Client: The target is a GTP-binding protein from Pseudomonadota, possibly just one domain of it, and the site lies on its helices. The binder is a 75-residue minibinder.

Target sequence: MPLEHHPLNREFPEFKDTMRSLLQSDAHFARLAGEYQTLDSRIYEVEDGNQALDDSVLHGLKVQRVALKDEIARILKGAKG

Starting binder sequence: SERERRETYAAIAADVVGFRLLLEMMEPGDESGMRAAARSFRRIMARIRRAYERGLLSREQARELTSRLPAALQQ

Predicted starting complex, target first:
Amino acid sequence: MPLEHHPLNREFPEFKDTMRSLLQSDAHFARLAGEYQTLDSRIYEVEDGNQALDDSVLHGLKVQRVALKDEIARILKGAKG
Amino acid sequence: SERERRETYAAIAADVVGFRLLLEMMEPGDESGMRAAARSFRRIMARIRRAYERGLLSREQARELTSRLPAALQQ
């Protein structure tokens, strides 16, 4: 797998309008989005070589990123319809 | 406690990142979006101030979190 950021707008291109609306109206969604983006940036820095991290800890962060993405997906799908 | 301080910093940092994403996704001339941004900015600034007053953020942490927010909205 190529090294790459996984920003929300690339992960959910069909939900751009829904995401914009929720960011404006839902503080809980905004915080979740911020948590995801922070975690994604941390994983990227580790894999880019700017930060050293044990492989099992890195795996745990990736599992957490999937969990956040799944929760965000659930909210986006429910709001869209 | 040290855990409470770490959790408070992390939560506000996530709010700041979410706010910046809100700004990035706004379209030009979106008056409703500008009102939402103003509300979110005020909410985050109030959280930073309250956390600092309660000893949950250091002065340096409060300044650092504030510095991540756009200067134009800090007035």

Consultant: Every structure and outcome here is computed from models of the complex, not measured.

Client: The first round makes V17I and S67A in the binder. Val17, in helix 1, rests against target Gly34 and Gln37; Ser67, in helix 3, has no steady contact. How would the pair change engagement with the target?

Consultant: It greatly weakens predicted engagement, and the binder cannot be placed reliably. Isoleucine's extra carbon may crowd the target helix, though the two substitutions are not separated.

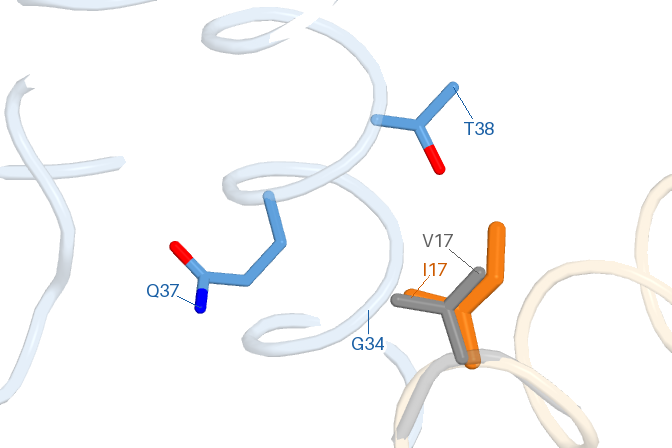
V17I near target Gly34, Gln37 and Thr38, with the old side chain gray, the new one orange and target residues blue. Only one of the repeated predictions is pictured each time, with dashes for its possible hydrogen bonds; some don't hold up in repeat predictions, and the text doesn't count them.

Client: Evaluate the effect of L21M and D30H on affinity. Binder Leu21, in helix 1, lies against target Leu23, and Asp30, in the binder's loop, grazes target Gln24.

Consultant: Predicted affinity decreases sharply, with no dependable binding arrangement. Flexible methionine may fit the hydrophobic contact less well than branched leucine, but the loop substitution could also be responsible.

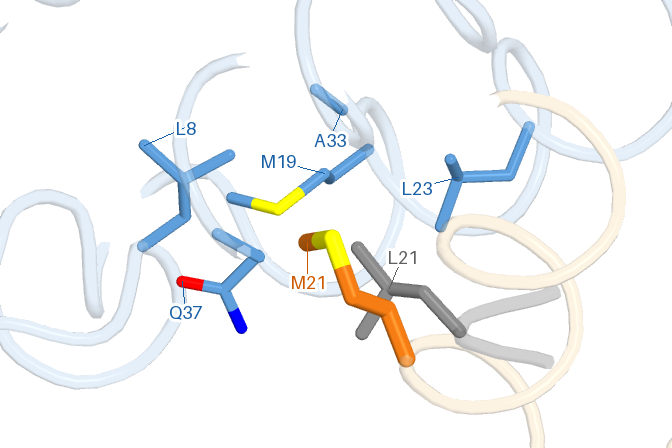
L21M among target Leu8, Met19, Leu23, Ala33 and Gln37.

Client: Do D15P and M25F give the target a stronger partner than the running best? In binder helix 1, Asp15 forms a salt bridge with target Arg31. Met25 nestles among target Lys16, Met19, Arg20 and Leu23, with a backbone hydrogen bond to Arg20.

Consultant: No, a far weaker one is predicted, and its position is uncertain. Proline is my suspect, since it removes the salt bridge and lacks the backbone NH that a helix relies on.

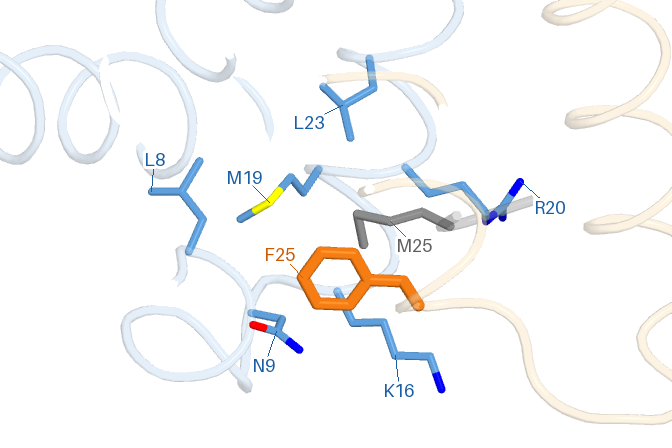
M25F beside target Lys16, Met19, Arg20 and Leu23.

Client: In binder helix 2, Gly33 skims target Gln24, and Arg47 sits near the like charge of target Arg31. Does the variant with G33N and R47Q lose affinity?

Consultant: No, predicted affinity is about preserved, and the starting design stays the running best. Asn33 hydrogen-bonds to Gln24, and Gln47 just reaches Arg31. Binder Asp15 and Leu21 gain packing against target Arg31 and Gln37, respectively. However, binder Met25 loses target Leu23, and binder Glu27 loses its salt bridge to target Arg20, so gains and losses may cancel.

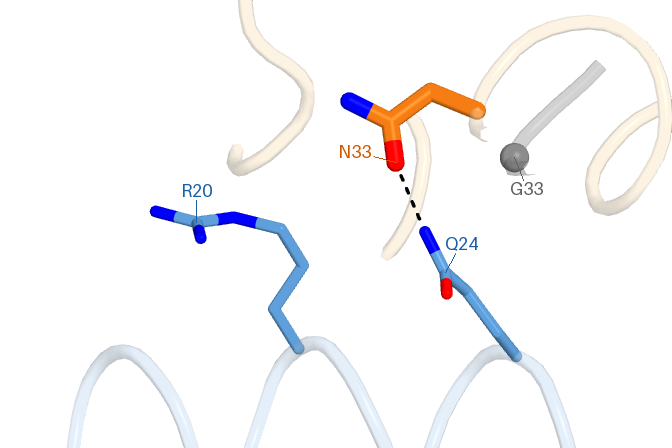
G33N near target Arg20 and Gln24.

Client: How would V17Q and G33A change engagement? Binder Val17 meets target Gly34 and Gln37, while binder Gly33 lightly contacts target Gln24.

Consultant: They weaken modelled engagement severely, leaving no trustworthy pose. Glycine exposes the target's helix backbone, a surface that may suit compact valine better than long, polar glutamine. The alanine's share is unknown.

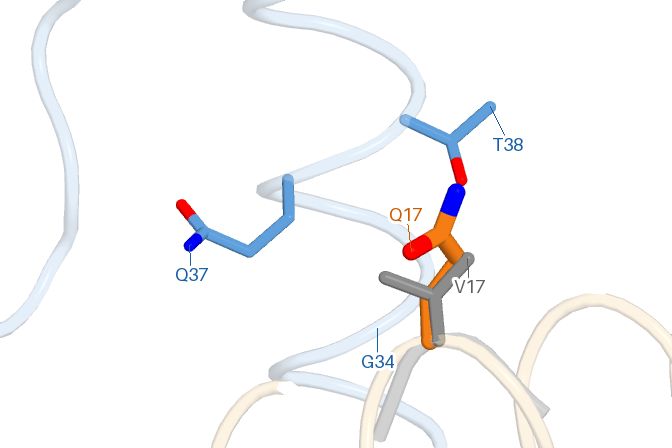
V17Q opposite target Gly34, Gln37 and Thr38.

Client: Evaluate A36L alone. Ala36, in binder helix 2, sits against target Gln24.

Consultant: Computed affinity decreases greatly, and the binder finds no settled position. With the surrounding side chains as they are, there is probably too little room for leucine.

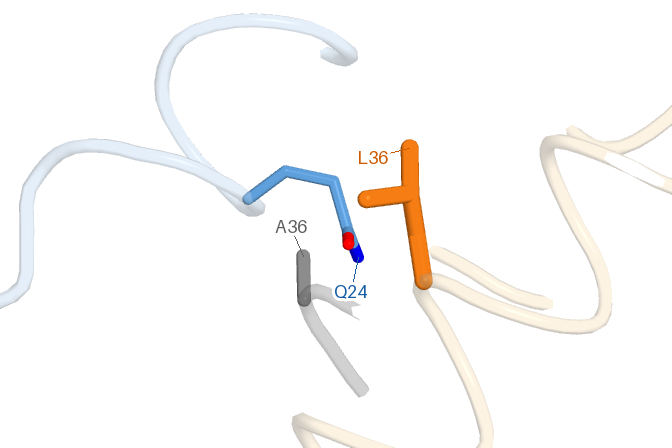
A36L next to target Gln24.

Client: Do G18D and E27D make a stronger partner? Gly18, in binder helix 1, brushes target Leu23, Ala30 and Gly34. Glu27, in the binder's loop, lies along target Arg20 and forms a salt bridge with it.

Consultant: No, the prediction is a much weaker partner without a reliable pose. Asp27 keeps the negative charge, so I suspect Asp18, which pushes a charged side chain toward a close, largely nonpolar surface.

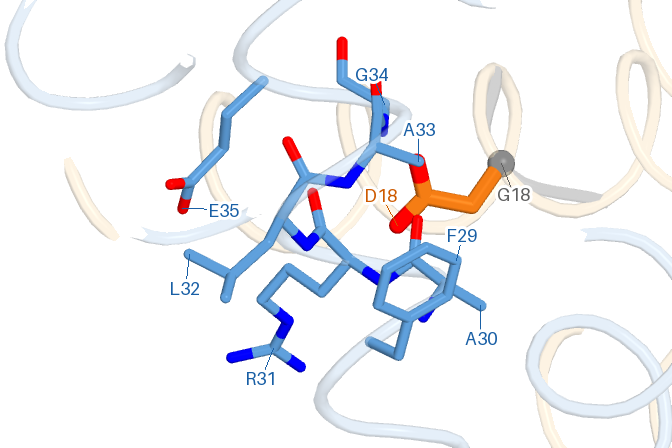
G18D, laid onto the earlier design's pose, with target residues Phe29 through Glu35.

Client: Ala11, in binder helix 1, makes only glancing contact with target Arg31. Does the A11R variant lose affinity?

Consultant: No, it gains predicted affinity and becomes the running best. Arg11 lies against Arg31 despite their like charges. Arginines can pack through their long chains and flat guanidinium groups, and that added contact plausibly outweighs the repulsion.

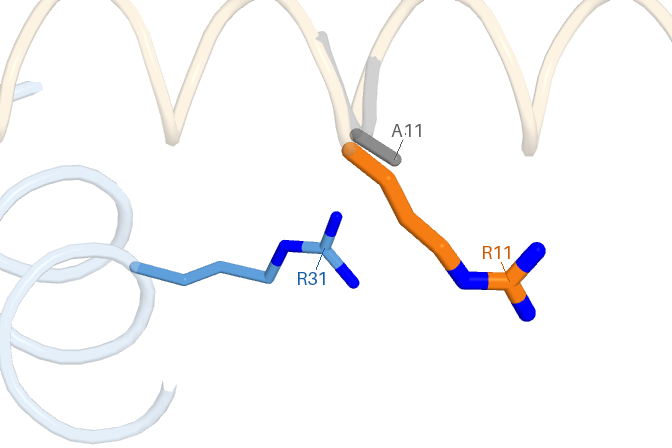
A11R beside target Arg31.

Client: With A11R carried forward, how would L21Q change engagement? Binder Leu21 contacts target Leu23.

Consultant: It weakens predicted engagement drastically, and no convincing complex emerges. Glutamine is similar in size but polar, which suggests that this contact depends on a hydrophobic side chain. The earlier methionine variant hints that shape matters too.

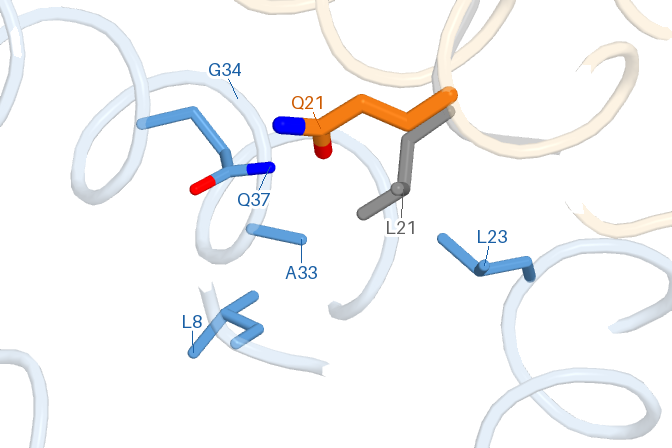
L21Q, laid onto the earlier design's pose, near target Leu8, Leu23, Ala33, Gly34 and Gln37.

Client: Evaluate the effect of L22Y. Leu22, in binder helix 1, leans on target Leu23 and Gln24.

Consultant: Expected affinity decreases steeply, and the binder's placement becomes unreliable. Tyrosine's large, rigid ring probably cannot fit the space that leucine occupies.

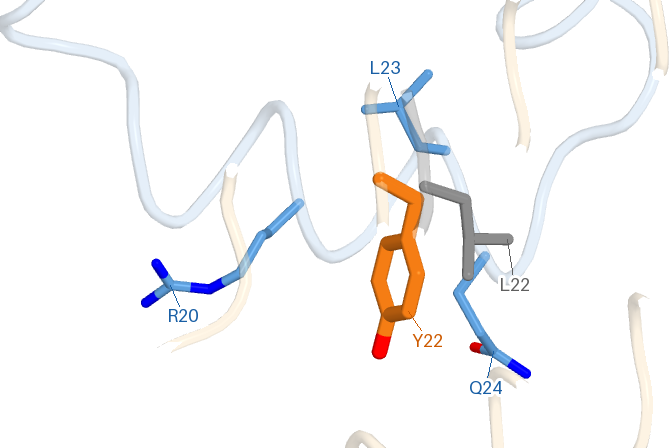
L22Y near target Arg20, Leu23 and Gln24.

Client: Could you check whether M34K and R47E, both in binder helix 2, give a stronger partner? Met34 has no steady target contact, and Arg47 is close to the positive charge of target Arg31.

Consultant: Yes, a stronger partner is predicted, and both substitutions join A11R in the running best. Glu47 forms a salt bridge with Arg31, while Lys34 makes no lasting contact. Turning repulsion into attraction is the likely reason, although this round does not isolate it.

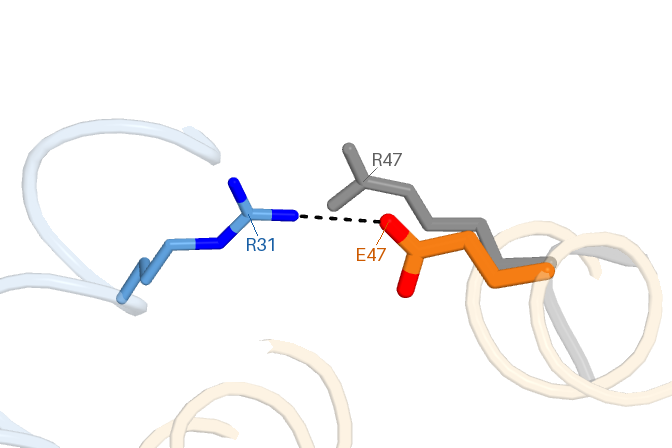
R47E facing target Arg31.

Client: Does the variant with L22A and A36L lose affinity? Binder Leu22 touches target Leu23 and Gln24, and binder Ala36 touches that same Gln24.

Consultant: No, modelled affinity is roughly preserved, so the running best stands. Ala22 keeps Leu23 and Leu36 meets Gln24, while binder Arg43 loses contact with target Ala27. Since A36L alone fares so poorly, shrinking position 22 may make room for it. The substitutions adopted in between could also contribute.

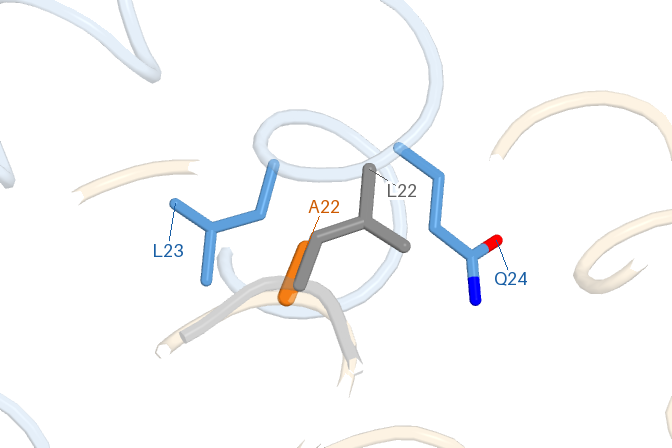
L22A beside target Leu23 and Gln24.

Client: How would G18M change engagement? Binder Gly18 is in faint contact with target Leu23, Ala30 and Gly34.

Consultant: It greatly weakens computed engagement, with no credible docking arrangement. Both a charged and a hydrophobic replacement now accompany large losses, so size is the likely problem. Having no side chain, glycine may let the helices approach closely.

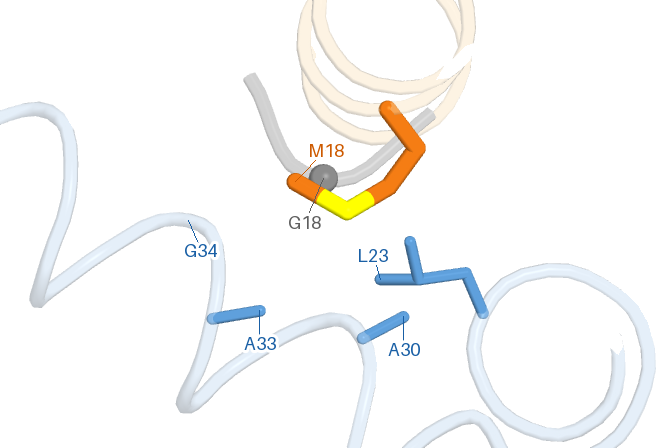
G18M among target Leu23, Ala30, Ala33 and Gly34.

Client: Evaluate V17Y, again where binder Val17 lies on target Gly34 and Gln37.

Consultant: Predicted affinity decreases by a wide margin. Tyr17 retains both contacts and adds target Thr38, so the contacts do not explain the loss. All three replacements for this valine are larger than it is, which suggests a preference for a compact side chain.

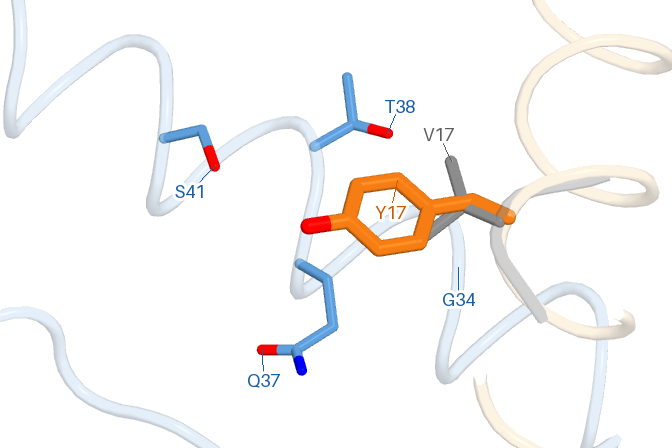
V17Y near target Gly34, Gln37, Thr38 and Ser41.

Client: Does M25F alone give a stronger partner? In the running best, Met25 contacts target Lys16, Met19 and Leu23, with a backbone hydrogen bond to target Arg20.

Consultant: No, an equivalent one is predicted, and it is not adopted. Phe25 keeps those interactions and adds packing with target Asn9 and Arg20, while binder Leu21 reaches target Ala33. This patch apparently accepts either hydrophobic side chain, which points further toward proline as the trouble in the third round.

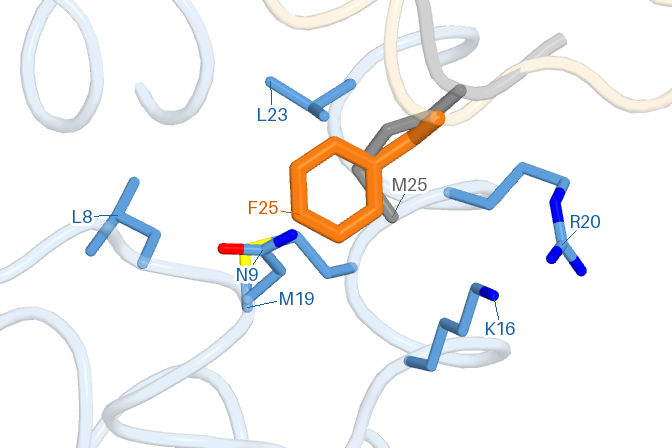
M25F with target Asn9, Lys16, Met19, Arg20 and Leu23.

Client: Binder Glu27 has packing and a salt bridge with target Arg20, and binder Glu47 pairs with target Arg31. Does the variant with E27D and E47F lose affinity?

Consultant: No, predicted affinity is essentially preserved, and the running best is unchanged. The shorter Asp27 keeps the salt bridge without the packing, and Phe47 only grazes Arg31. The salt bridge at position 47 therefore seems dispensable here, and the contacts do not show what compensates.

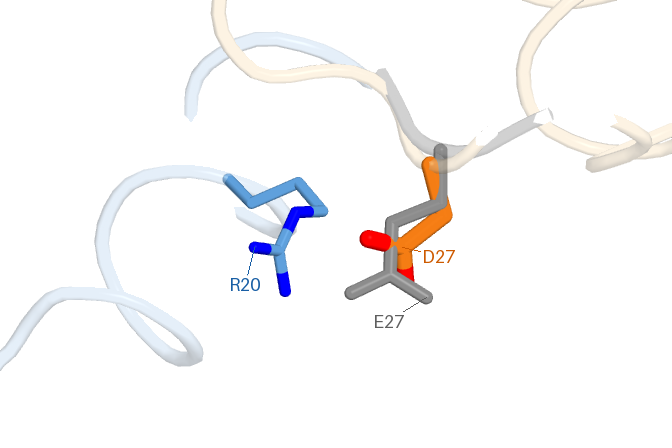
E27D next to target Arg20.

Client: How would R43N and E47L change engagement? In binder helix 2, Arg43 rests on target Ala27, and Glu47 has its salt bridge to target Arg31.

Consultant: They weaken predicted engagement. Neither Asn43 nor Leu47 holds a steady target contact. Because the previous round tolerates losing that bridge, the loss of Arg43's long reach may matter more, but neither substitution is tested alone.

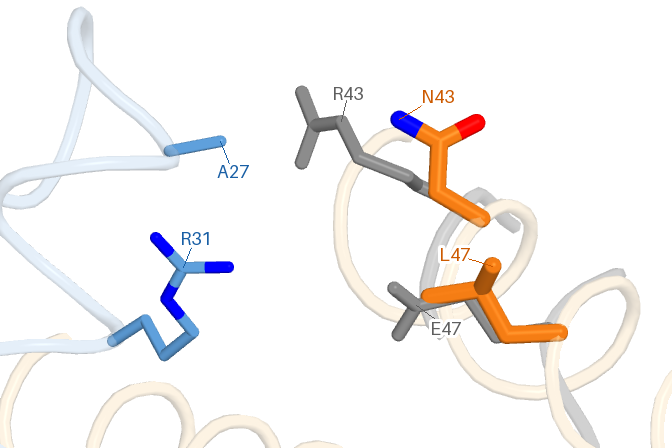
E47L and R43N with target Ala27 and Arg31.

Client: Evaluate D30H with G33R. In the running best, loop residue Asp30 hydrogen-bonds to target Gln24, which binder Gly33 touches lightly.

Consultant: Modelled affinity decreases heavily. His30 has no stable contact, and Arg33 presses against the like-charged target Arg20. Binder Glu27 loses its packing with Arg20, and binder Met25 loses target Leu23. Unlike Arg11, this arginine may disturb existing contacts. However, D30H appears in two poor variants, so losing the aspartate could matter as much.

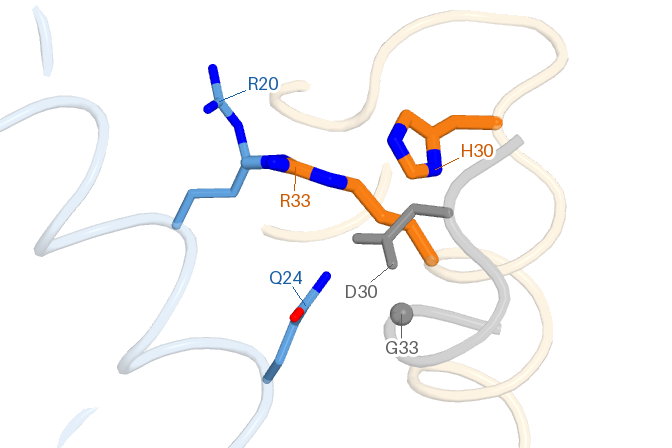
G33R and D30H near target Arg20 and Gln24.

Client: Which design is best overall?

Consultant: The one carrying A11R, M34K and R47E. It is predicted to bind far better than the starting design, and its interface is modelled with confidence.

Final binder sequence: SERERRETYARIAADVVGFRLLLEMMEPGDESGKRAAARSFRRIMAEIRRAYERGLLSREQARELTSRLPAALQQ

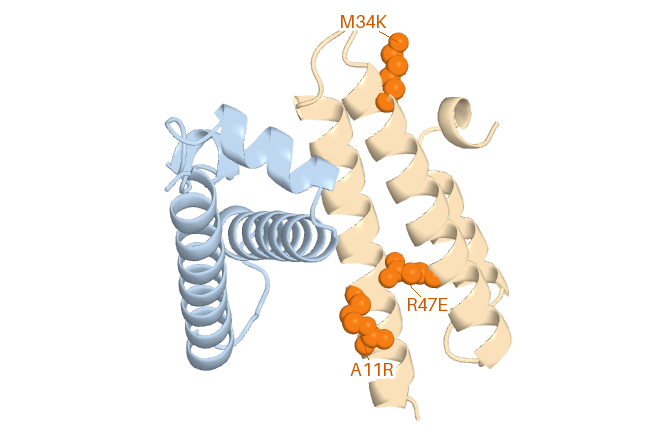
The whole final complex, with the target pale blue, the binder pale orange and side chains that differ from the start as orange spheres.

Client: What does this target want from a binder?

Consultant: The predictions favor a closely fitted, mostly nonpolar face on binder helix 1. That means compact Val17 against target Gly34 and Gln37, glycine at 18, and leucines at 21 and 22 against target Leu23. Binder position 25 takes a sizeable hydrophobic residue, either methionine or phenylalanine. Binder Ala14 also contacts target Glu35, but no alternative is tested.

Around that core, they favor an acid at binder position 27 for target Arg20, Asp30 for target Gln24, and probably the long Arg43 over target Ala27. Target Arg31 is best served by packing from binder Arg11 and salt bridges from Asp15 and Glu47, though the last appears replaceable.

They argue against extra bulk at binder positions 17, 18 and 22, against a polar residue at 21, and against enlarging 36 while 22 remains leucine. Proline at 15, histidine at 30 and arginine at 33 also look unfavorable, though that evidence comes only from paired substitutions.